# A nanobody against a Rieske domain-containing protein

The surface this nanobody covers on a Rieske domain-containing protein is built from loops and short stretches of strand, with small nonpolar side chains lying among charged ones. All structures and changes in binding described here come from computation, not experiment.

Target sequence: MSGRYRLTSVETVENEGTWLFTVRDERDEDVEVLLVPCEDDEGGAVEAWVNSCTHEAQPLYREGVGAAVREGAVVCPKHGSMFDTCSGYCDNGPAAETTLPSVEISVEDGQVYLTDGDVRFLRAGPSEDDDDDDGPSSTSHLRL

Starting nanobody: EVQLVESGGGLVQAGGSLRLSCVASGITIEELIMAWYRQPPGNERDWVATIVGEKTYYADSVKGRFTVSRDNAKNTLYLQMNSLEPEDTATYYCWDFDNQIWGQGTLVTVSS

A model of the two together, with the target as the first chain:
């Protein structure tokens, strides 16, 4: 069934390490979503996670630098919580026992598609609504 | 025992520069997630910067002015602080995320 949007290729995500895009959710808010390679042979080749640490909404991906990945986990730079790239689950730090929100994607023939009916694709790259440096969603992180 | 010892704090004029050091003992910092925090007088401890591998992350208030780095041969974490403002006055702490250890802090005072 149509209603999918081609985002990028698996090869691009693997080569760049992380790949960011922006969607608009049901609340008419811009949300940054991060594609990461999943190294789990049992999972998909790529997973999609909301670019916001579950503790204090700190962005995980930063423009010009990308997201920090260590041993199959995305690291929140503020307090060091680590979110598994394949499951989004965090078992350490202030975000422990939480899971990153995601959007639905599919991988077909080496291509990554946005398939989530609850969001609308806006652009590759960061949100333009918040002109702070790393370009986060409308939720502010300036209250560190 | 694992210890982190900060040094390099002091009094500096606004617009000046200062480099803080955090010497680690009892651990090798090369593979660790390390950070700098600061506690302004009468306030809570605030995040400043984090280094993960070769990637560096900064609080918005210091971005472009501060640089975190490490020297693995000296087992030392650094914070280079440029264009200092009175609002940067605080006790600066080194933090080891992996072992959950704070240093003792080094005071930075920025005068106008």
């Amino acid at each position: 069934m149509s209603g999918r949007y081609r985002l990028t290729s698996v090869e691009t995500v693997e080569n760049e390490g992380t790949w960011l895009f922006t969607v608009r959710d049901e609340r008419d808010e811009d949300v940054e979503v991060l594609l990461v390679p999943c190294e789990d042979d049992e999972g998909g080749a790529v997973e999609a996670w909301v670019n916001s640490c579950t503790h204090e909404a700190q962005p995980l991906y930063r423009e010009g630098v990308g997201a920090a990945v260590r041993e199959g986990a995305v690291v929140c730079p503020k307090h060091g919580s680590m979110f598994d790239t394949c499951s989004g689950y965090c078992d350490n730090g202030p975000a422990a026992e939480t899971t990153l929100p995601s959007v639905e994607i599919s991988v077909e023939d080496g291509q990554v598609y946005l398939t989530d009916g609850d969001v609308r694709f806006l652009r590759a790259g960061p949100s333009e609504d918040d002109d702070d440096d790393d370009g986060p969603s409308s939720t502010s992180h300036l209250r560190l | 025992e694992v210890q982190l010892v900060e040094s390099g704090g002091g009094l500096v004029q606004a617009g000046g520069s200062l480099r803080l050091s955090c010497v680690a003992s009892g651990i090798t910092i090369e593979e660790l997630i390390m950070a700098w925090y600061r506690q302004p007088p009468g306030n809570e401890r605030d995040w400043v910067a984090t280094i993960v591998g070769e990637k560096t992350y900064y609080a918005d208030s210091v971005k472009g002015r501060f640089t975190v780095s490490r020297d693995n041969a000296k087992n030392t974490l650094y914070l280079q602080m440029n264009s200092l403002e009175p609002e940067d006055t605080a006790t600066y702490y080194c933090w080891d995320f992996d072992n959950q250890i704070w240093g003792q802090g080094t005071l930075v005072t920025v005068s106008s």

Residues are numbered sequentially along each chain, without an antibody numbering scheme. Every substitution is in the binder and is made on the current lead, the best design so far.

## The CDR2 face and the CDR3 edge

What does T50F do in CDR2? The predicted effect is strongly negative. Binder T50 packs against target P77 and hydrogen-bonds to its backbone, whereas the variant has no reliable docked position. Phenylalanine cannot make that bond and is probably too large for the space.

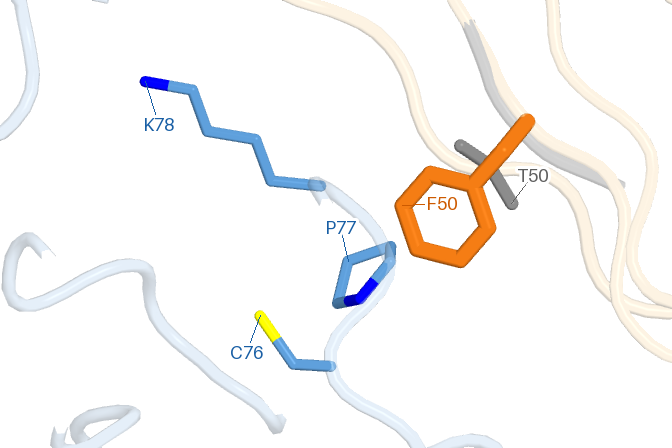
T50F overlaid on the earlier pose near target P77 and K78, with the old side chain gray, the new one orange and target residues blue. Each close-up shows one of several predicted models, with close polar atoms joined by dashes; the discussion ignores those that don't recur across predictions.

How does Y57F, also in CDR2, fare? It is expected to be a stronger binder and becomes the current lead. The tyrosine lies against target R62, V65, A68 and P77, with hydrogen bonds to the backbone of G66 and A68. Phenylalanine gives up the bonds but keeps the packing, suggesting that the hydroxyl does not repay the cost of shedding water.

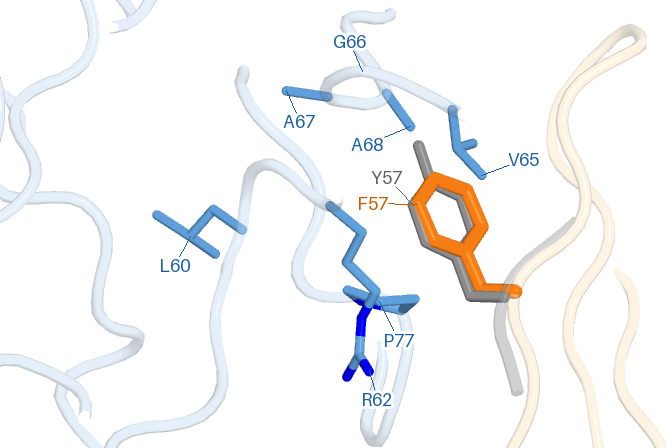
Y57F with target R62, V65, G66, A68 and P77.

What follows from F97Y in CDR3? It is predicted to be very damaging. Binder F97 rests on target H79 and G80, but the tyrosine variant cannot be placed with confidence. The added hydroxyl may be crowded or lack a partner.

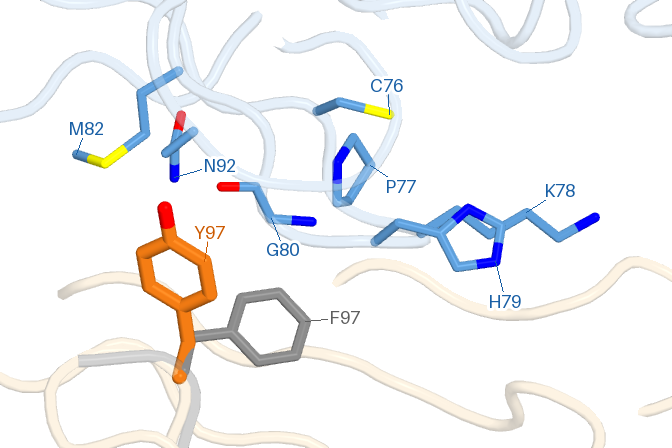
F97Y overlaid on the earlier pose beside target H79, G80 and M82.

What happens with L32Y+I33A+F57N? A much weaker binder is expected, and no dependable complex emerges. In the current lead, CDR1 residue L32 grazes target R70, I33 packs against R70 and V75, and F57 covers the patch around V65. Shrinking I33 and F57 plausibly removes nonpolar contact, though no single substitution can be blamed.

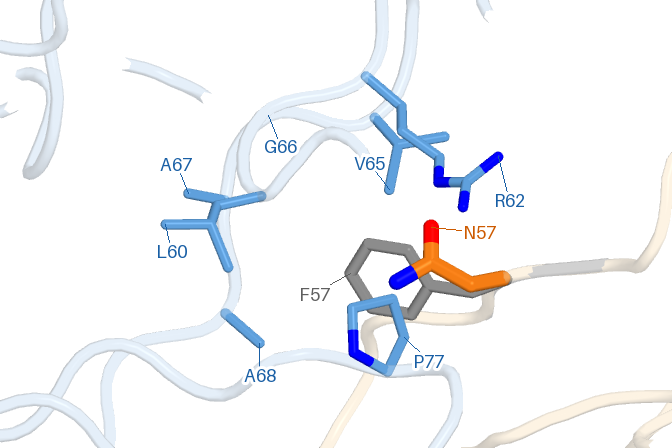
F57N overlaid on the earlier pose among target R62, V65, A68 and P77.

How does T50R compare with the current lead? The predicted effect is heavily negative. Threonine's hydrogen bond and packing at target P77 give way to an uncertain pose. Arginine can donate hydrogen bonds, but it is long and brings positive charge near target K78. Together with T50F, this suggests that the site needs a compact residue.

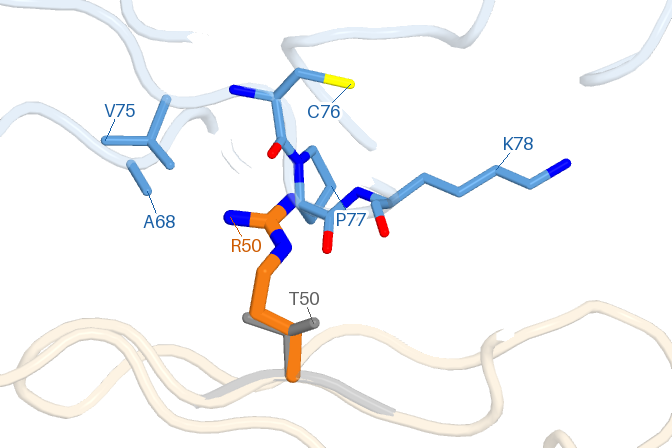
T50R overlaid on the earlier pose near target V75, P77 and K78.

What does T56I do in CDR2? It is predicted to be advantageous and joins Y57F in the current lead. Both side chains only brush target V65, so direct contact does not explain the gain. Elsewhere, binder W47 gains packing against target R62, and binder K55 against A68, which may reflect a small resettling of the interface.

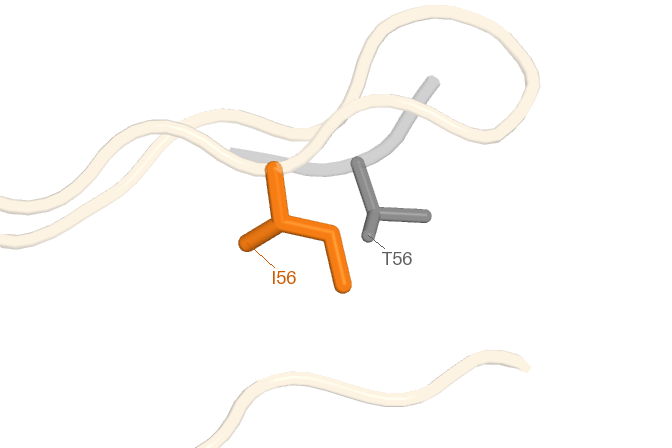
T56I, with no target residue close enough to be drawn.

What is the effect of F97A? The variant is expected to be a far weaker binder, and its placement is unresolved. A methyl group probably leaves bare the surface of target H79 and G80 that the ring covers.

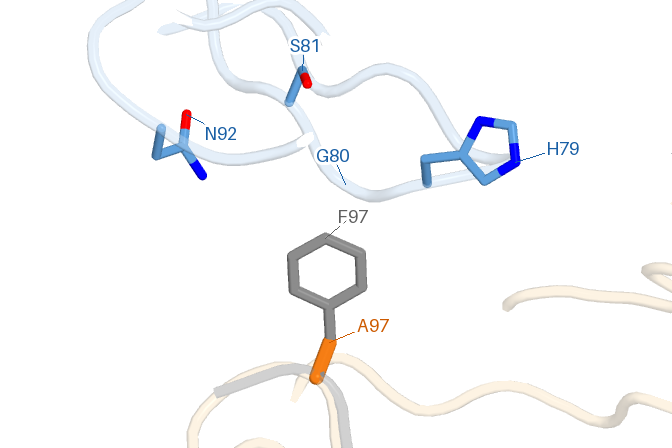
F97A overlaid on the earlier pose beside target H79 and G80.

## The patch around V65 and the surface at H79

How does F57L fare? It is predicted to be damaging. Leucine keeps the ring's contacts with target R62 and P77 but loses V65 and A68. Binder V52 gains packing on target V75, binder F97 on P77, and binder K63 bonds to the backbone of target E63, yet these do not compensate. A flat ring seems to span the patch better than a branched chain.

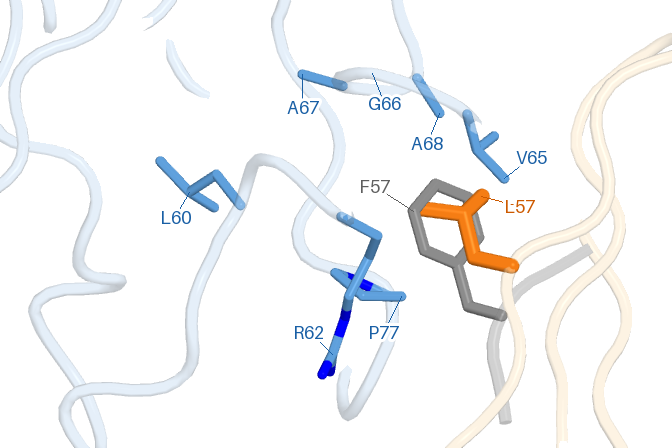
F57L with target R62, V65, A68 and P77.

What comes of L32Y+I56L+F97E? The predicted effect is sharply negative, with no trustworthy binding geometry. In the current lead, L32 and I56 only skim target R70 and V65, respectively, while F97 sits on H79 and G80. Placing a charge on that surface is a likely cost, but this round does not isolate it.

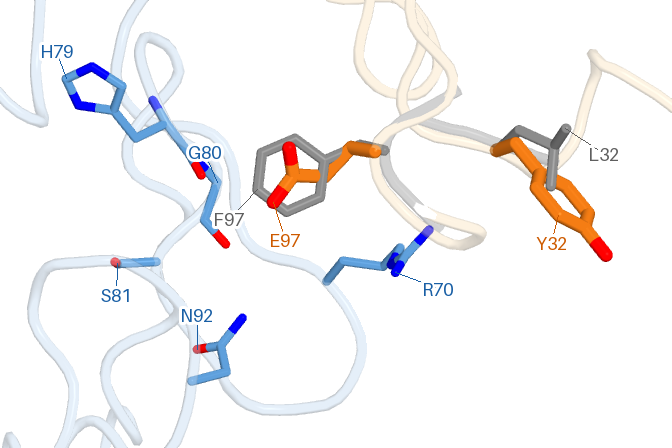
F97E and L32Y overlaid on the earlier pose with target R70, H79 and G80.

What does F57W do? It is expected to be a much weaker binder. Phenylalanine's fit against target R62, V65, A68 and P77 is replaced by a doubtful pose. The larger indole probably overfills the site, so being aromatic is not enough.

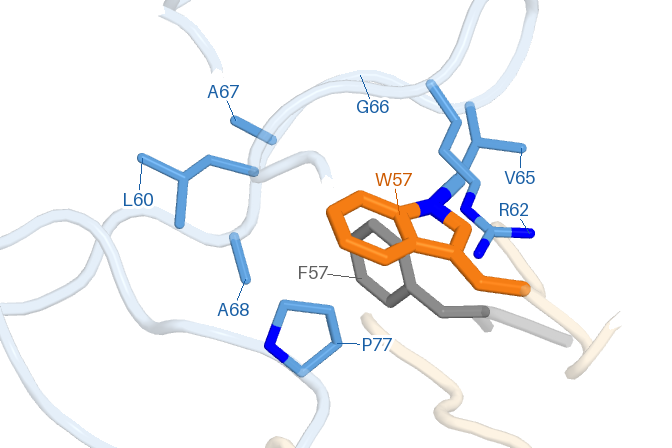
F57W among target R62, V65, A68 and P77.

How does L32D+T50I+F57Y turn out? The combination is predicted to be severely damaging and yields no convincing complex. It puts an acid where L32 grazes target R70, removes the hydroxyl that bonds T50 to P77, and restores the less favored tyrosine on the V65 patch. Losing the T50 bond would fit the earlier rounds, although the contributions cannot be separated.

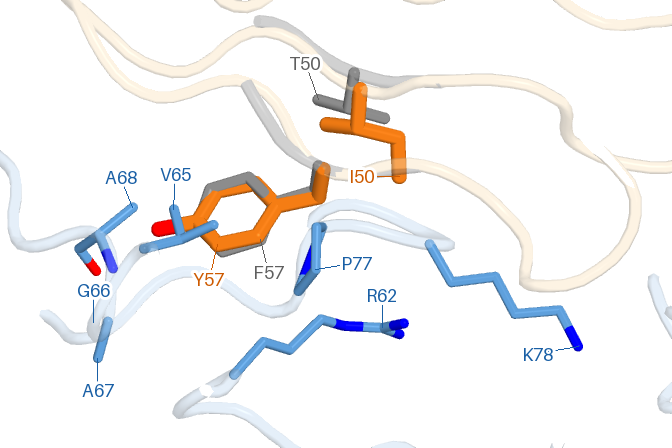
F57Y and T50I overlaid on the earlier pose with target V65, A68, P77 and K78.

What about F97Q? A far weaker binder is expected, again without a settled pose. Glutamine has the length to reach target H79 and G80, but its polar amide may be a poor replacement for the nonpolar ring resting there.

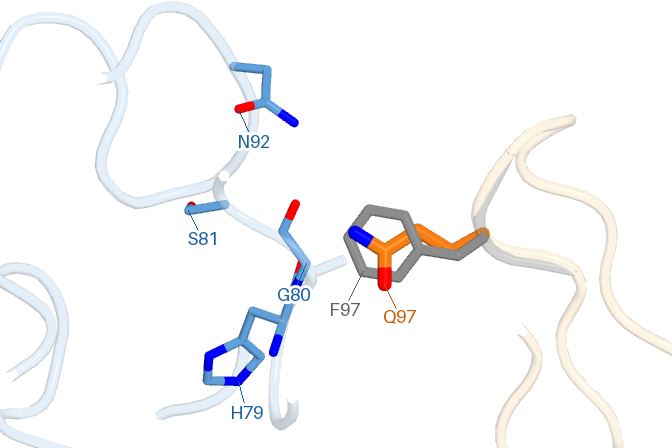
F97Q overlaid on the earlier pose beside target H79 and G80.

And what does F97I do? The predicted effect is positive, and the current lead now carries T56I+Y57F+F97I. Isoleucine only brushes target G80, where phenylalanine packs against both H79 and G80, so the contacts do not account for the improvement. Across the variants, the position appears to suit a fully nonpolar side chain larger than alanine.

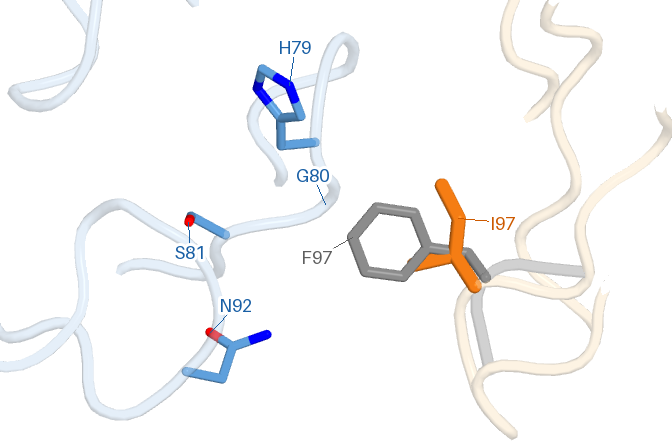
F97I beside target H79 and G80.

## Around R70 and M82

What does L32E change in CDR1? It is predicted to be tolerated, with essentially no difference, and the current lead keeps leucine. Either residue makes only glancing contact with target R70. Glutamate forms no salt bridge, probably because this position is too peripheral.

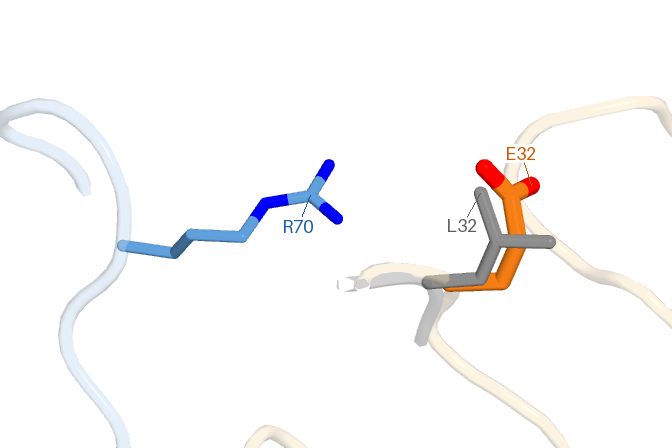
L32E near target R70.

How does D98W in CDR3 fare? It is predicted to be highly damaging. Binder D98 forms a salt bridge with target R70, while tryptophan instead packs against E71 and M82. Across the interface, binder K55 trades its backbone hydrogen bond from target V65 to A67 and loses packing on A68. The bulky ring may shift the binder without making up for the lost charge pair.

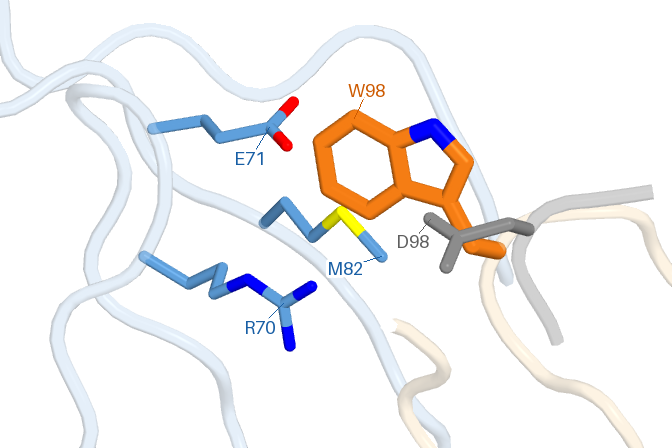
D98W with target R70, E71 and M82.

What results from E31N+V52I+D98L? This variant is expected to be a stronger binder and becomes the current lead. Binder N31 keeps the backbone hydrogen bond that E31 makes to target R70, and I52, like valine, packs against A68 and V75. L98 exchanges the R70 salt bridge for contact with M82, a natural partner for leucine. None of the substitutions can take the credit alone, but the salt bridge appears dispensable in this combination.

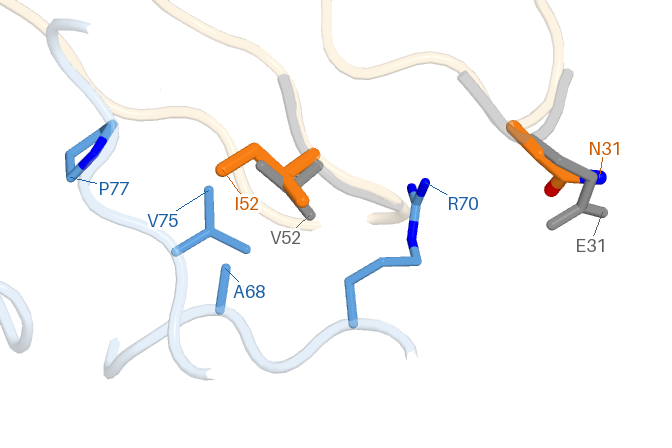
V52I and E31N with target A68, R70, V75 and P77.

## The whole interface

The best design carries E31N+V52I+T56I+Y57F+F97I+D98L. It is expected to be a far stronger binder than the starting nanobody, and its interface is modelled with confidence.

Final nanobody: EVQLVESGGGLVQAGGSLRLSCVASGITIENLIMAWYRQPPGNERDWVATIIGEKIFYADSVKGRFTVSRDNAKNTLYLQMNSLEPEDTATYYCWDILNQIWGQGTLVTVSS

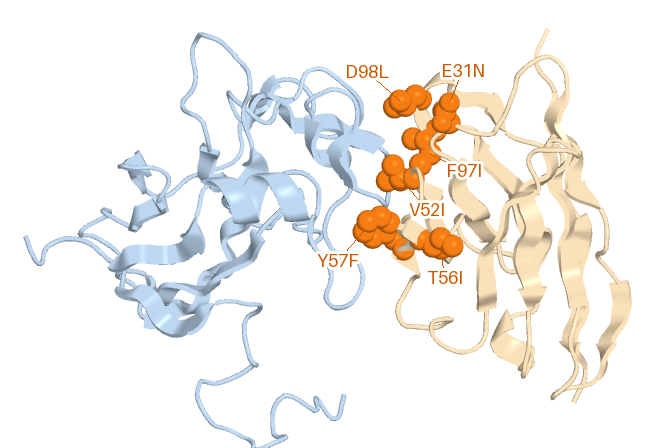
The final complex, with the target pale blue, the binder pale orange and side chains that differ from the start shown as orange spheres.

The predictions favor a close fit around target P77. Binder T50 supplies a small side chain and a hydrogen bond there, while F57 spans R62, V65, A68 and P77 better than tyrosine, leucine or tryptophan. Binder W47 packs against target R62, P77 and K78, Y37 bonds to the K78 backbone, and K55 bonds to the V65 backbone, though these binder positions are never varied.

Around this center, the predictions favor medium-sized nonpolar residues. In the final model, binder I33 meets target V75, I52 meets A68 and V75, I97 joins W95 against H79, and L98 meets M82. Isoleucine is individually supported at 56 and 97, whereas N31, I52 and L98 are supported only together. Position 32 accepts leucine or glutamate. The choices predicted to weaken binding, and so to avoid, are large side chains at 50, polar or very small ones at 97, and tryptophan at 57 or 98.